Q: The target is 2-amino-4-hydroxy-6-hydroxymethyldihydropteridine pyrophosphokinase from Flavobacteriales: MLYNHVVLLLGTNVGDKKKNIENAHVALYSVGLLIENHTIVLENQPVEFTSENLFFNQIIEAKTSLSPIELLKKIKKIEQDMGRKYAKPLDGEIYTDRLIDIDILYYNRINYVSKDLVIPHPRAFTRKFVLDLLSML

The starting binder is a nanobody: QVQLVESGGGLVQPGGSLRLSCAASRSIDSFLIVGWYRQAPGKERESVASHFVFGVIHYADSVKGRFTISRDNAKNTVYLQMNSLKPEDTAVYYCTTYDLAEFRRSWGQGTQVTVSS

Where do they meet?

A: The site spans the target's helical stretch from F125 to M136, strand residues including H5, E61 and Y106, and loop residues such as R109 and P120. Positions are counted along each chain, not by an antibody scheme. All structures and changes in binding here are computed, with nothing measured in a lab.

Q: The first round changes H to N at position 58 in CDR2, where histidine rests against target L131. What happens?

A: Predicted affinity rises, and this becomes the incumbent, the design that new substitutions build on. N58 keeps the L131 contact and hydrogen-bonds to target K128, so a small polar side chain seems to suit this helix. Elsewhere, binder D29 loses its salt bridge to target R109.

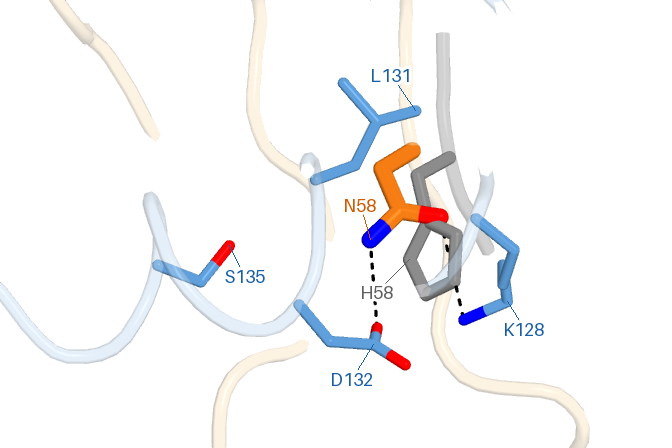
H to N at position 58, with the old side chain gray, the new one orange, and target K128, L131, D132 and S135 blue. Here and below, any dashes link polar atoms that lie close in one sampled model; a bond that most other predictions lack is treated as absent in the text.

Q: What about L to F at position 32 in CDR1? The leucine touches target Y106.

A: It scores about level with the incumbent, so leucine stays. The ring reaches target Y106 and L134, and binder S50 gains a hydrogen bond to target S135, but binder I33 comes off L134. Gains and losses may cancel.

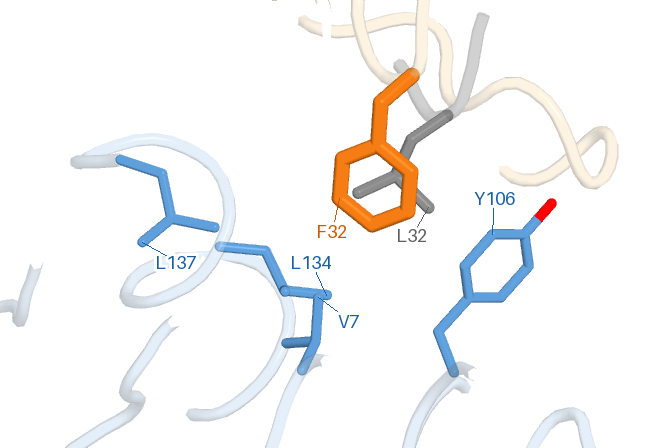
L to F at position 32, with target V7, Y106, L134 and L137.

Q: Next come V to P at position 53 and A to E at position 101. The valine contacts target Y106, P120 and F125, while the alanine grazes H5 and R109.

A: The pair gives a predicted gain, and both are kept. P53 stays against target Y106, while E101 forms a salt bridge with target R109 and a backbone hydrogen bond to H5. Binder D29 regains its salt bridge too. Extra negative charge beside the arginine plausibly helps, but the two substitutions aren't tested separately.

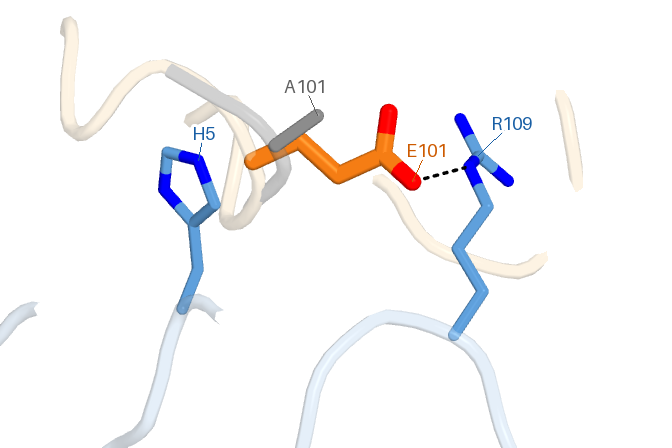
A to E at position 101, with target H5 and R109.

Q: And N to P at position 58? The asparagine now lies against target L131 and hydrogen-bonds to D132.

A: Predicted affinity falls sharply, with no reliable bound arrangement, so N58 stays. Proline lacks the hydrogen-bonding amide and constrains the backbone, and either could be responsible.

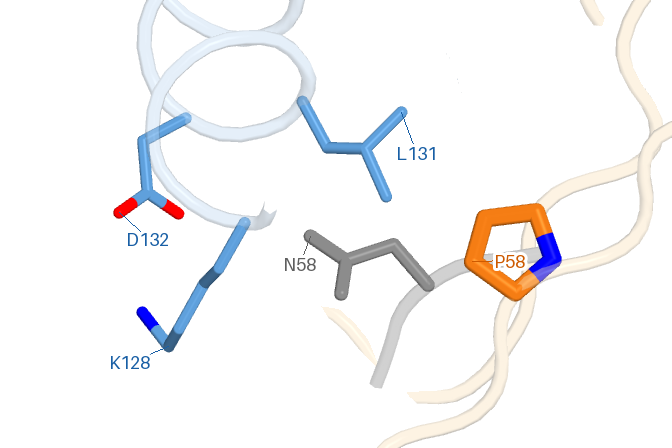
N to P at position 58, with target K128, L131 and D132.

Q: This round combines D to E at position 29, I to W at position 33 and L to Y at position 100. On the target, the aspartate pairs with R109, the isoleucine brushes L134 and the leucine meets Y106.

A: It scores far below the incumbent and is dropped. The binder can't be placed with confidence. Two bulkier aromatics might crowd the interface, though the blame can't be assigned.

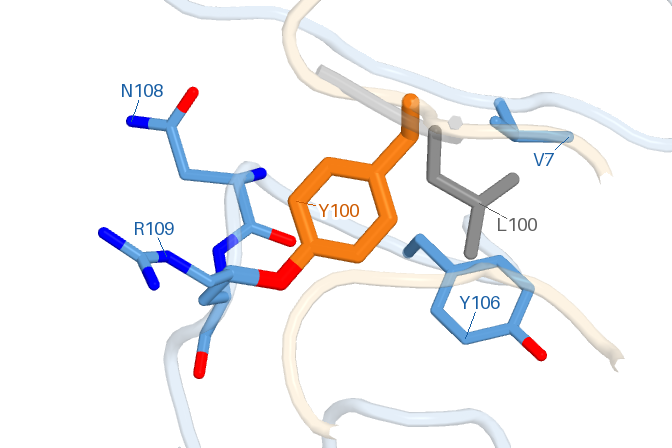
L to Y at position 100, with target V7, Y106, N108 and R109.

Q: What does D to W at position 29 do alone, given the aspartate's salt bridge to target R109?

A: It brings a predicted loss, and D29 remains. Tryptophan only skims the arginine, and new contacts elsewhere don't compensate. An acidic residue probably suits this positive neighbor better than a large ring does.

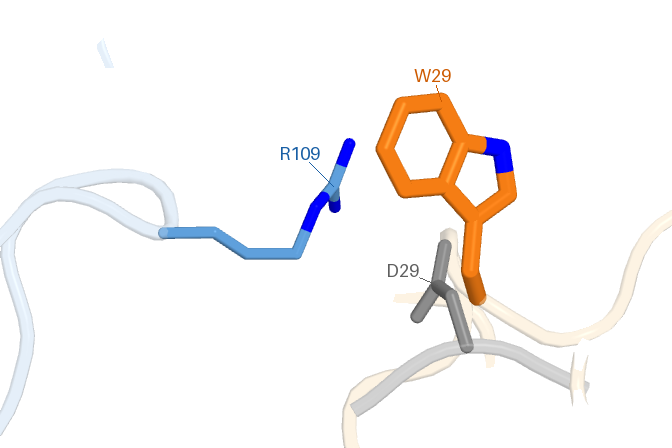
D to W at position 29, with target R109.

Q: How about S to E at position 50 with F to N at position 54? The serine is just within reach of target S135, and the phenylalanine sits on P120.

A: The predicted loss is large, and neither is kept. No dependable pose emerges. Removing a ring from a nonpolar contact could be costly, as could bringing a longer, charged side chain to the helix.

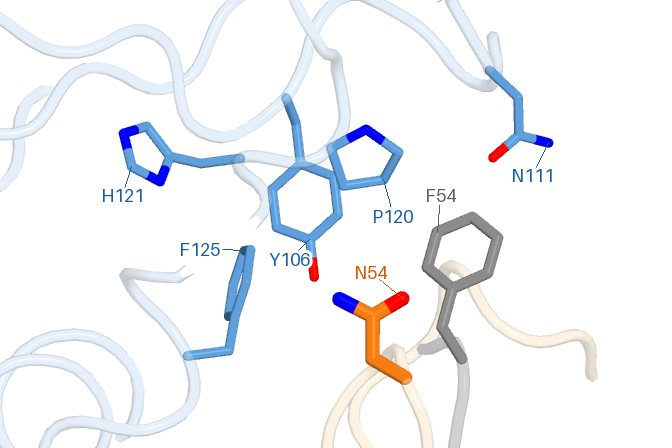
F to N at position 54, with target Y106, N111, P120, H121 and F125.

Q: Now take F to S at position 31, Y to M at position 98 and F to M at position 103. On the target side, R109 meets the first, E61 and L137 the second, and H5, E36, E61 and A62 the third.

A: Predicted affinity falls steeply, and the incumbent stands. There is no trustworthy complex to inspect. Losing three rings, along with the tyrosine's hydrogen bond to target E61, may remove too much at once.

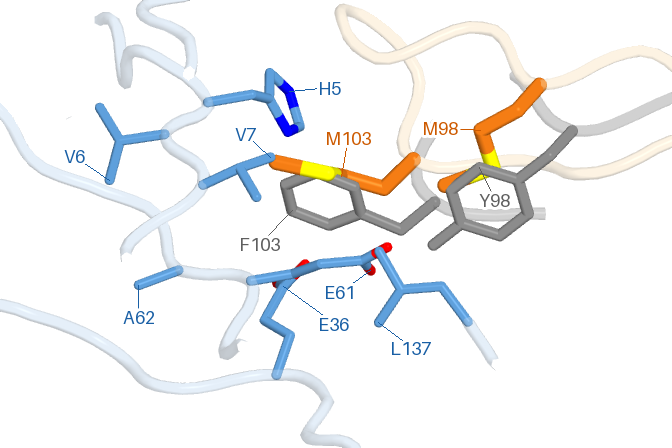
F to M at position 103 and Y to M at position 98, with target H5, V6, V7, E36, E61, A62 and L137.

Q: What of I to P at position 33, F to N at position 52 and N to L at position 58? The isoleucine grazes target L134, the phenylalanine covers L131 and L134, and the asparagine touches L131 and bonds to D132.

A: This variant scores far lower and is discarded. Its placement is uncertain. It reverses the polarity of two residues facing the helix and adds a proline, any of which might hurt.

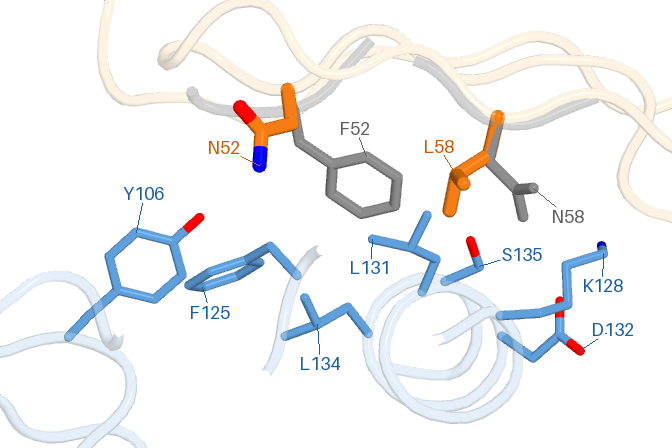
F to N at position 52 and N to L at position 58, laid onto the earlier design's pose, with target residues including K128, L131, D132 and L134.

Q: L to F at position 32 comes up again, this time with the leucine making no lasting target contact. How does it fare?

A: Predicted affinity rises greatly, and F32 joins the incumbent. The ring has no stable contact either, but binder F31 now meets target N108, binder F54 meets target Y106, and binder S50 hydrogen-bonds to target S135. The effect looks indirect, perhaps through loop shape. Only P53 and E101 distinguish this background from the earlier attempt, so the benefit appears to depend on one or both.

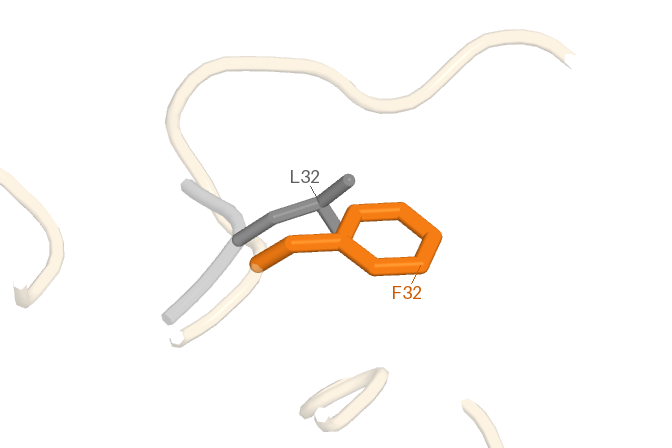
L to F at position 32, with no target residue close enough to draw.

Q: Next door is F to L at position 31. That ring lies against target Y106, N108 and R109.

A: A large predicted loss follows, so F31 stays. Leucine holds only R109, and the binder also loses the bond from S50 to target S135 and the contact from F54 to target Y106. The broad ring may support the surrounding interface.

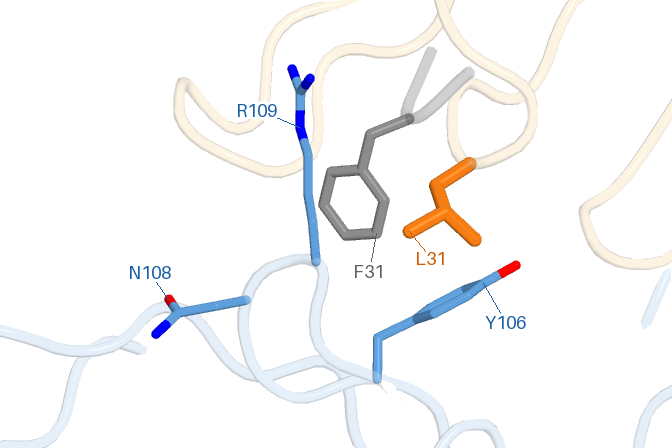
F to L at position 31, with target Y106, N108 and R109.

Q: And L to E at position 100 in CDR3, where leucine leans on target Y106?

A: It scores below the incumbent and isn't kept. Glutamate retains that contact, hydrogen-bonds to the backbone of target N108 and forms a salt bridge with R109, while binder F31 loses N108. These contacts don't explain the result, though stripping water from a charge may cost more than the new bonds repay.

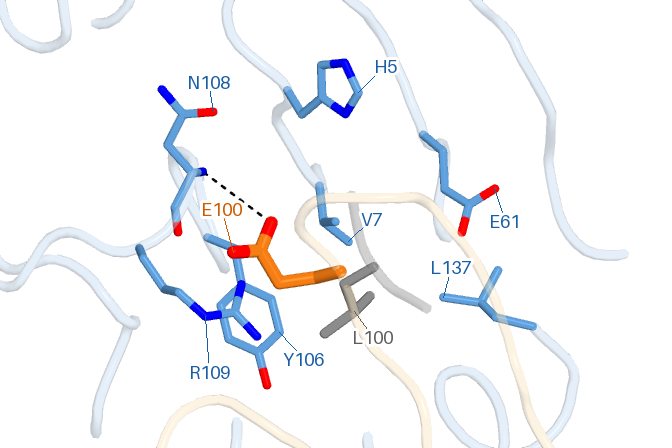
L to E at position 100, with target residues including Y106, N108 and R109.

Q: Another round has S to G at position 50, Y to I at position 59 and L to F at position 100. The serine bonds to target S135, the tyrosine brushes K128 and the leucine touches Y106.

A: Predicted affinity falls a long way, and all three are dropped. G50 and I59 make no consistent contact, although F100 spreads across target V7, Y106 and L134. The missing serine bond or rearranged packing might outweigh that added surface.

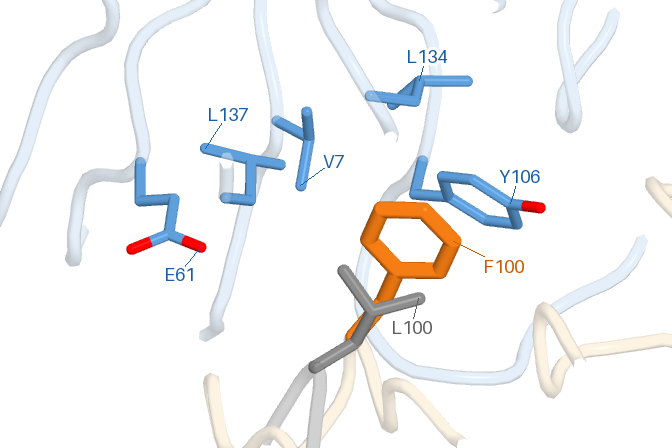
L to F at position 100, with target V7, E61, Y106, L134 and L137.

Q: What about S to D at position 30, where serine has no regular target partner?

A: That scores far below the incumbent, so S30 remains. The backbones of binder D29 and D30 bond to target R109, but D29 loses its salt bridge and binder F31 leaves target Y106 and N108. Adjacent negative charges may rearrange CDR1 unfavorably.

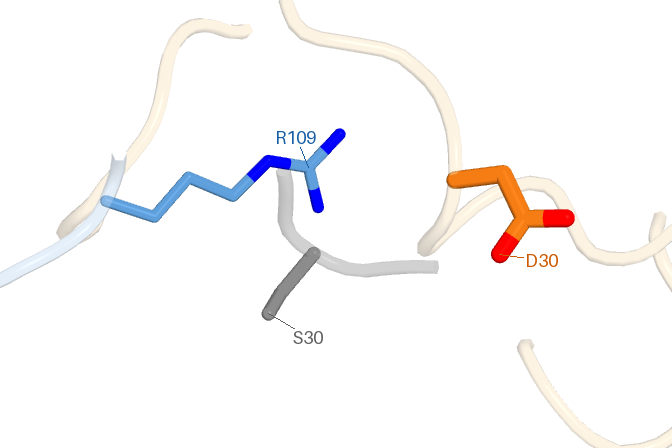
S to D at position 30, with the old binder laid onto the new pose beside target R109.

Q: Consider F to K at position 31 with Y to N at position 98. The phenylalanine contacts target Y106, N108 and R109, and the tyrosine bonds to E61 and rests on E61 and L137.

A: The result is a predicted loss, and neither carries forward. The binder shifts. K31 makes hydrogen bonds with target Y106 and R109 and lies along R109, I110 and P120, while binder N98 only grazes target Y106. Binder R26 also ends up near target R109, so charge repulsion may add to the cost of losing two rings.

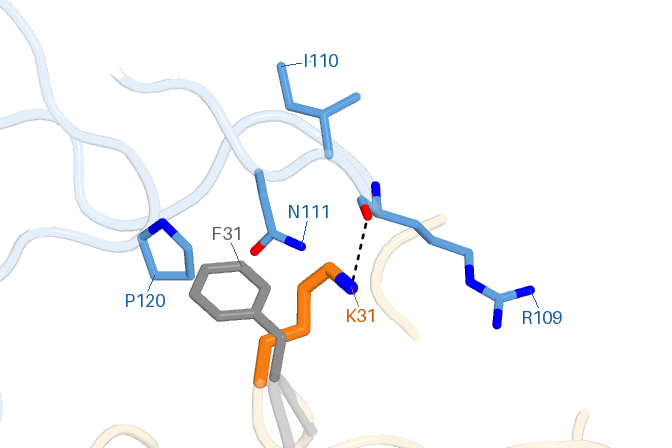
F to K at position 31, with the old binder laid onto the new pose beside target R109, I110, N111 and P120.

Q: Then there are D to E at position 29, I to T at position 57 and F to S at position 103. The aspartate pairs with target R109, the isoleucine has no steady partner, and the phenylalanine covers target E36, E61 and A62.

A: Predicted affinity rises, and all three enter the incumbent. S103 hydrogen-bonds to target E61, and T57 lightly touches target L131. Binder E29, S30 and F31 all bond to target R109 through their backbones. F31 gives up its earlier packing, while binder F32 reaches target V7. A hydroxyl may suit the acidic patch better than a ring, but no one substitution can take the credit.

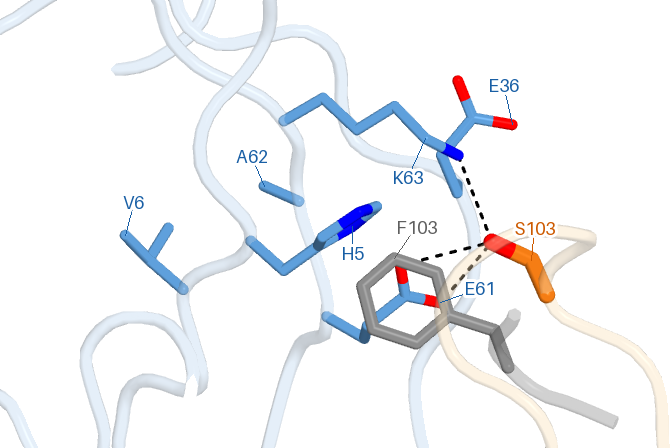
F to S at position 103, with target H5, V6, E36, E61, A62 and K63.

Q: What about S to T at position 50 with S to A at position 103? Those serines hydrogen-bond to target S135 and E61, respectively.

A: The pair scores below the incumbent, so both serines stay. T50 hardly reaches target S135, and A103 just brushes target E36 and E61. Binder S30 and F31 also lose their backbone bonds to target R109. The missing hydrogen bonds are a likely cause, though each substitution's share is unknown.

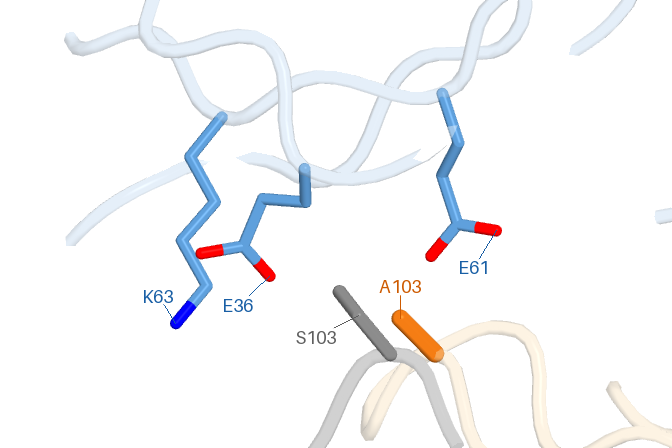
S to A at position 103, with target E36, E61 and K63.

Q: Which design comes out best overall?

A: The one carrying E29, F32, P53, T57, N58, E101 and S103. It scores far above the start, with a confidently predicted interface: QVQLVESGGGLVQPGGSLRLSCAASRSIESFFIVGWYRQAPGKERESVASHFPFGVTNYADSVKGRFTISRDNAKNTVYLQMNSLKPEDTAVYYCTTYDLEESRRSWGQGTQVTVSS

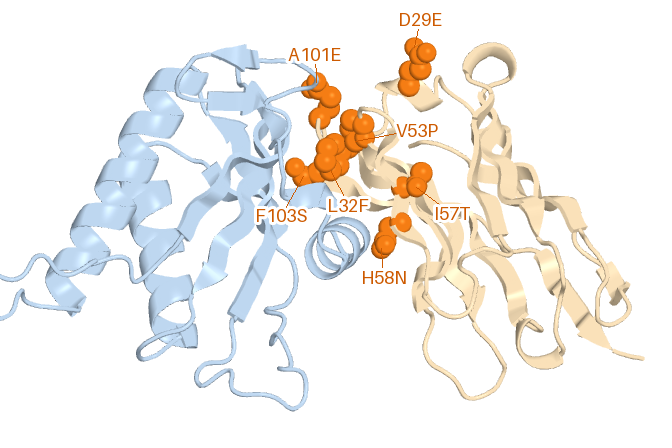
The final complex, with the target pale blue, the binder pale orange and side chains that differ from the start as orange spheres.

Q: So what does this target want from a binder?

A: The predictions favor a nonpolar center. Binder F32 lies against target V7, Y106, L134 and L137, binder F52 against target L134 and S135, and binder P53 and F54 around target Y106 and R109. Phenylalanine is also preferred at position 31, even though its final contact is through the backbone, and leucine is preferred at position 100.

Around that center, they favor hydrogen bonds. Small polar side chains at binder positions 50 and 58 meet the target helix, and the hydroxyl-bearing binder residues Y98 and S103 meet target E61. The CDR1 backbone holds target R109. Acidic residues fit at binder positions 29 and 101, though neither ends in a salt bridge.

They disfavor proline at position 58, tryptophan at 29, leucine at 31 and added negative charge at 30 or 100. Replacing binder S50, F52, F54 or Y98 also looks risky, although that evidence comes only from combined substitutions.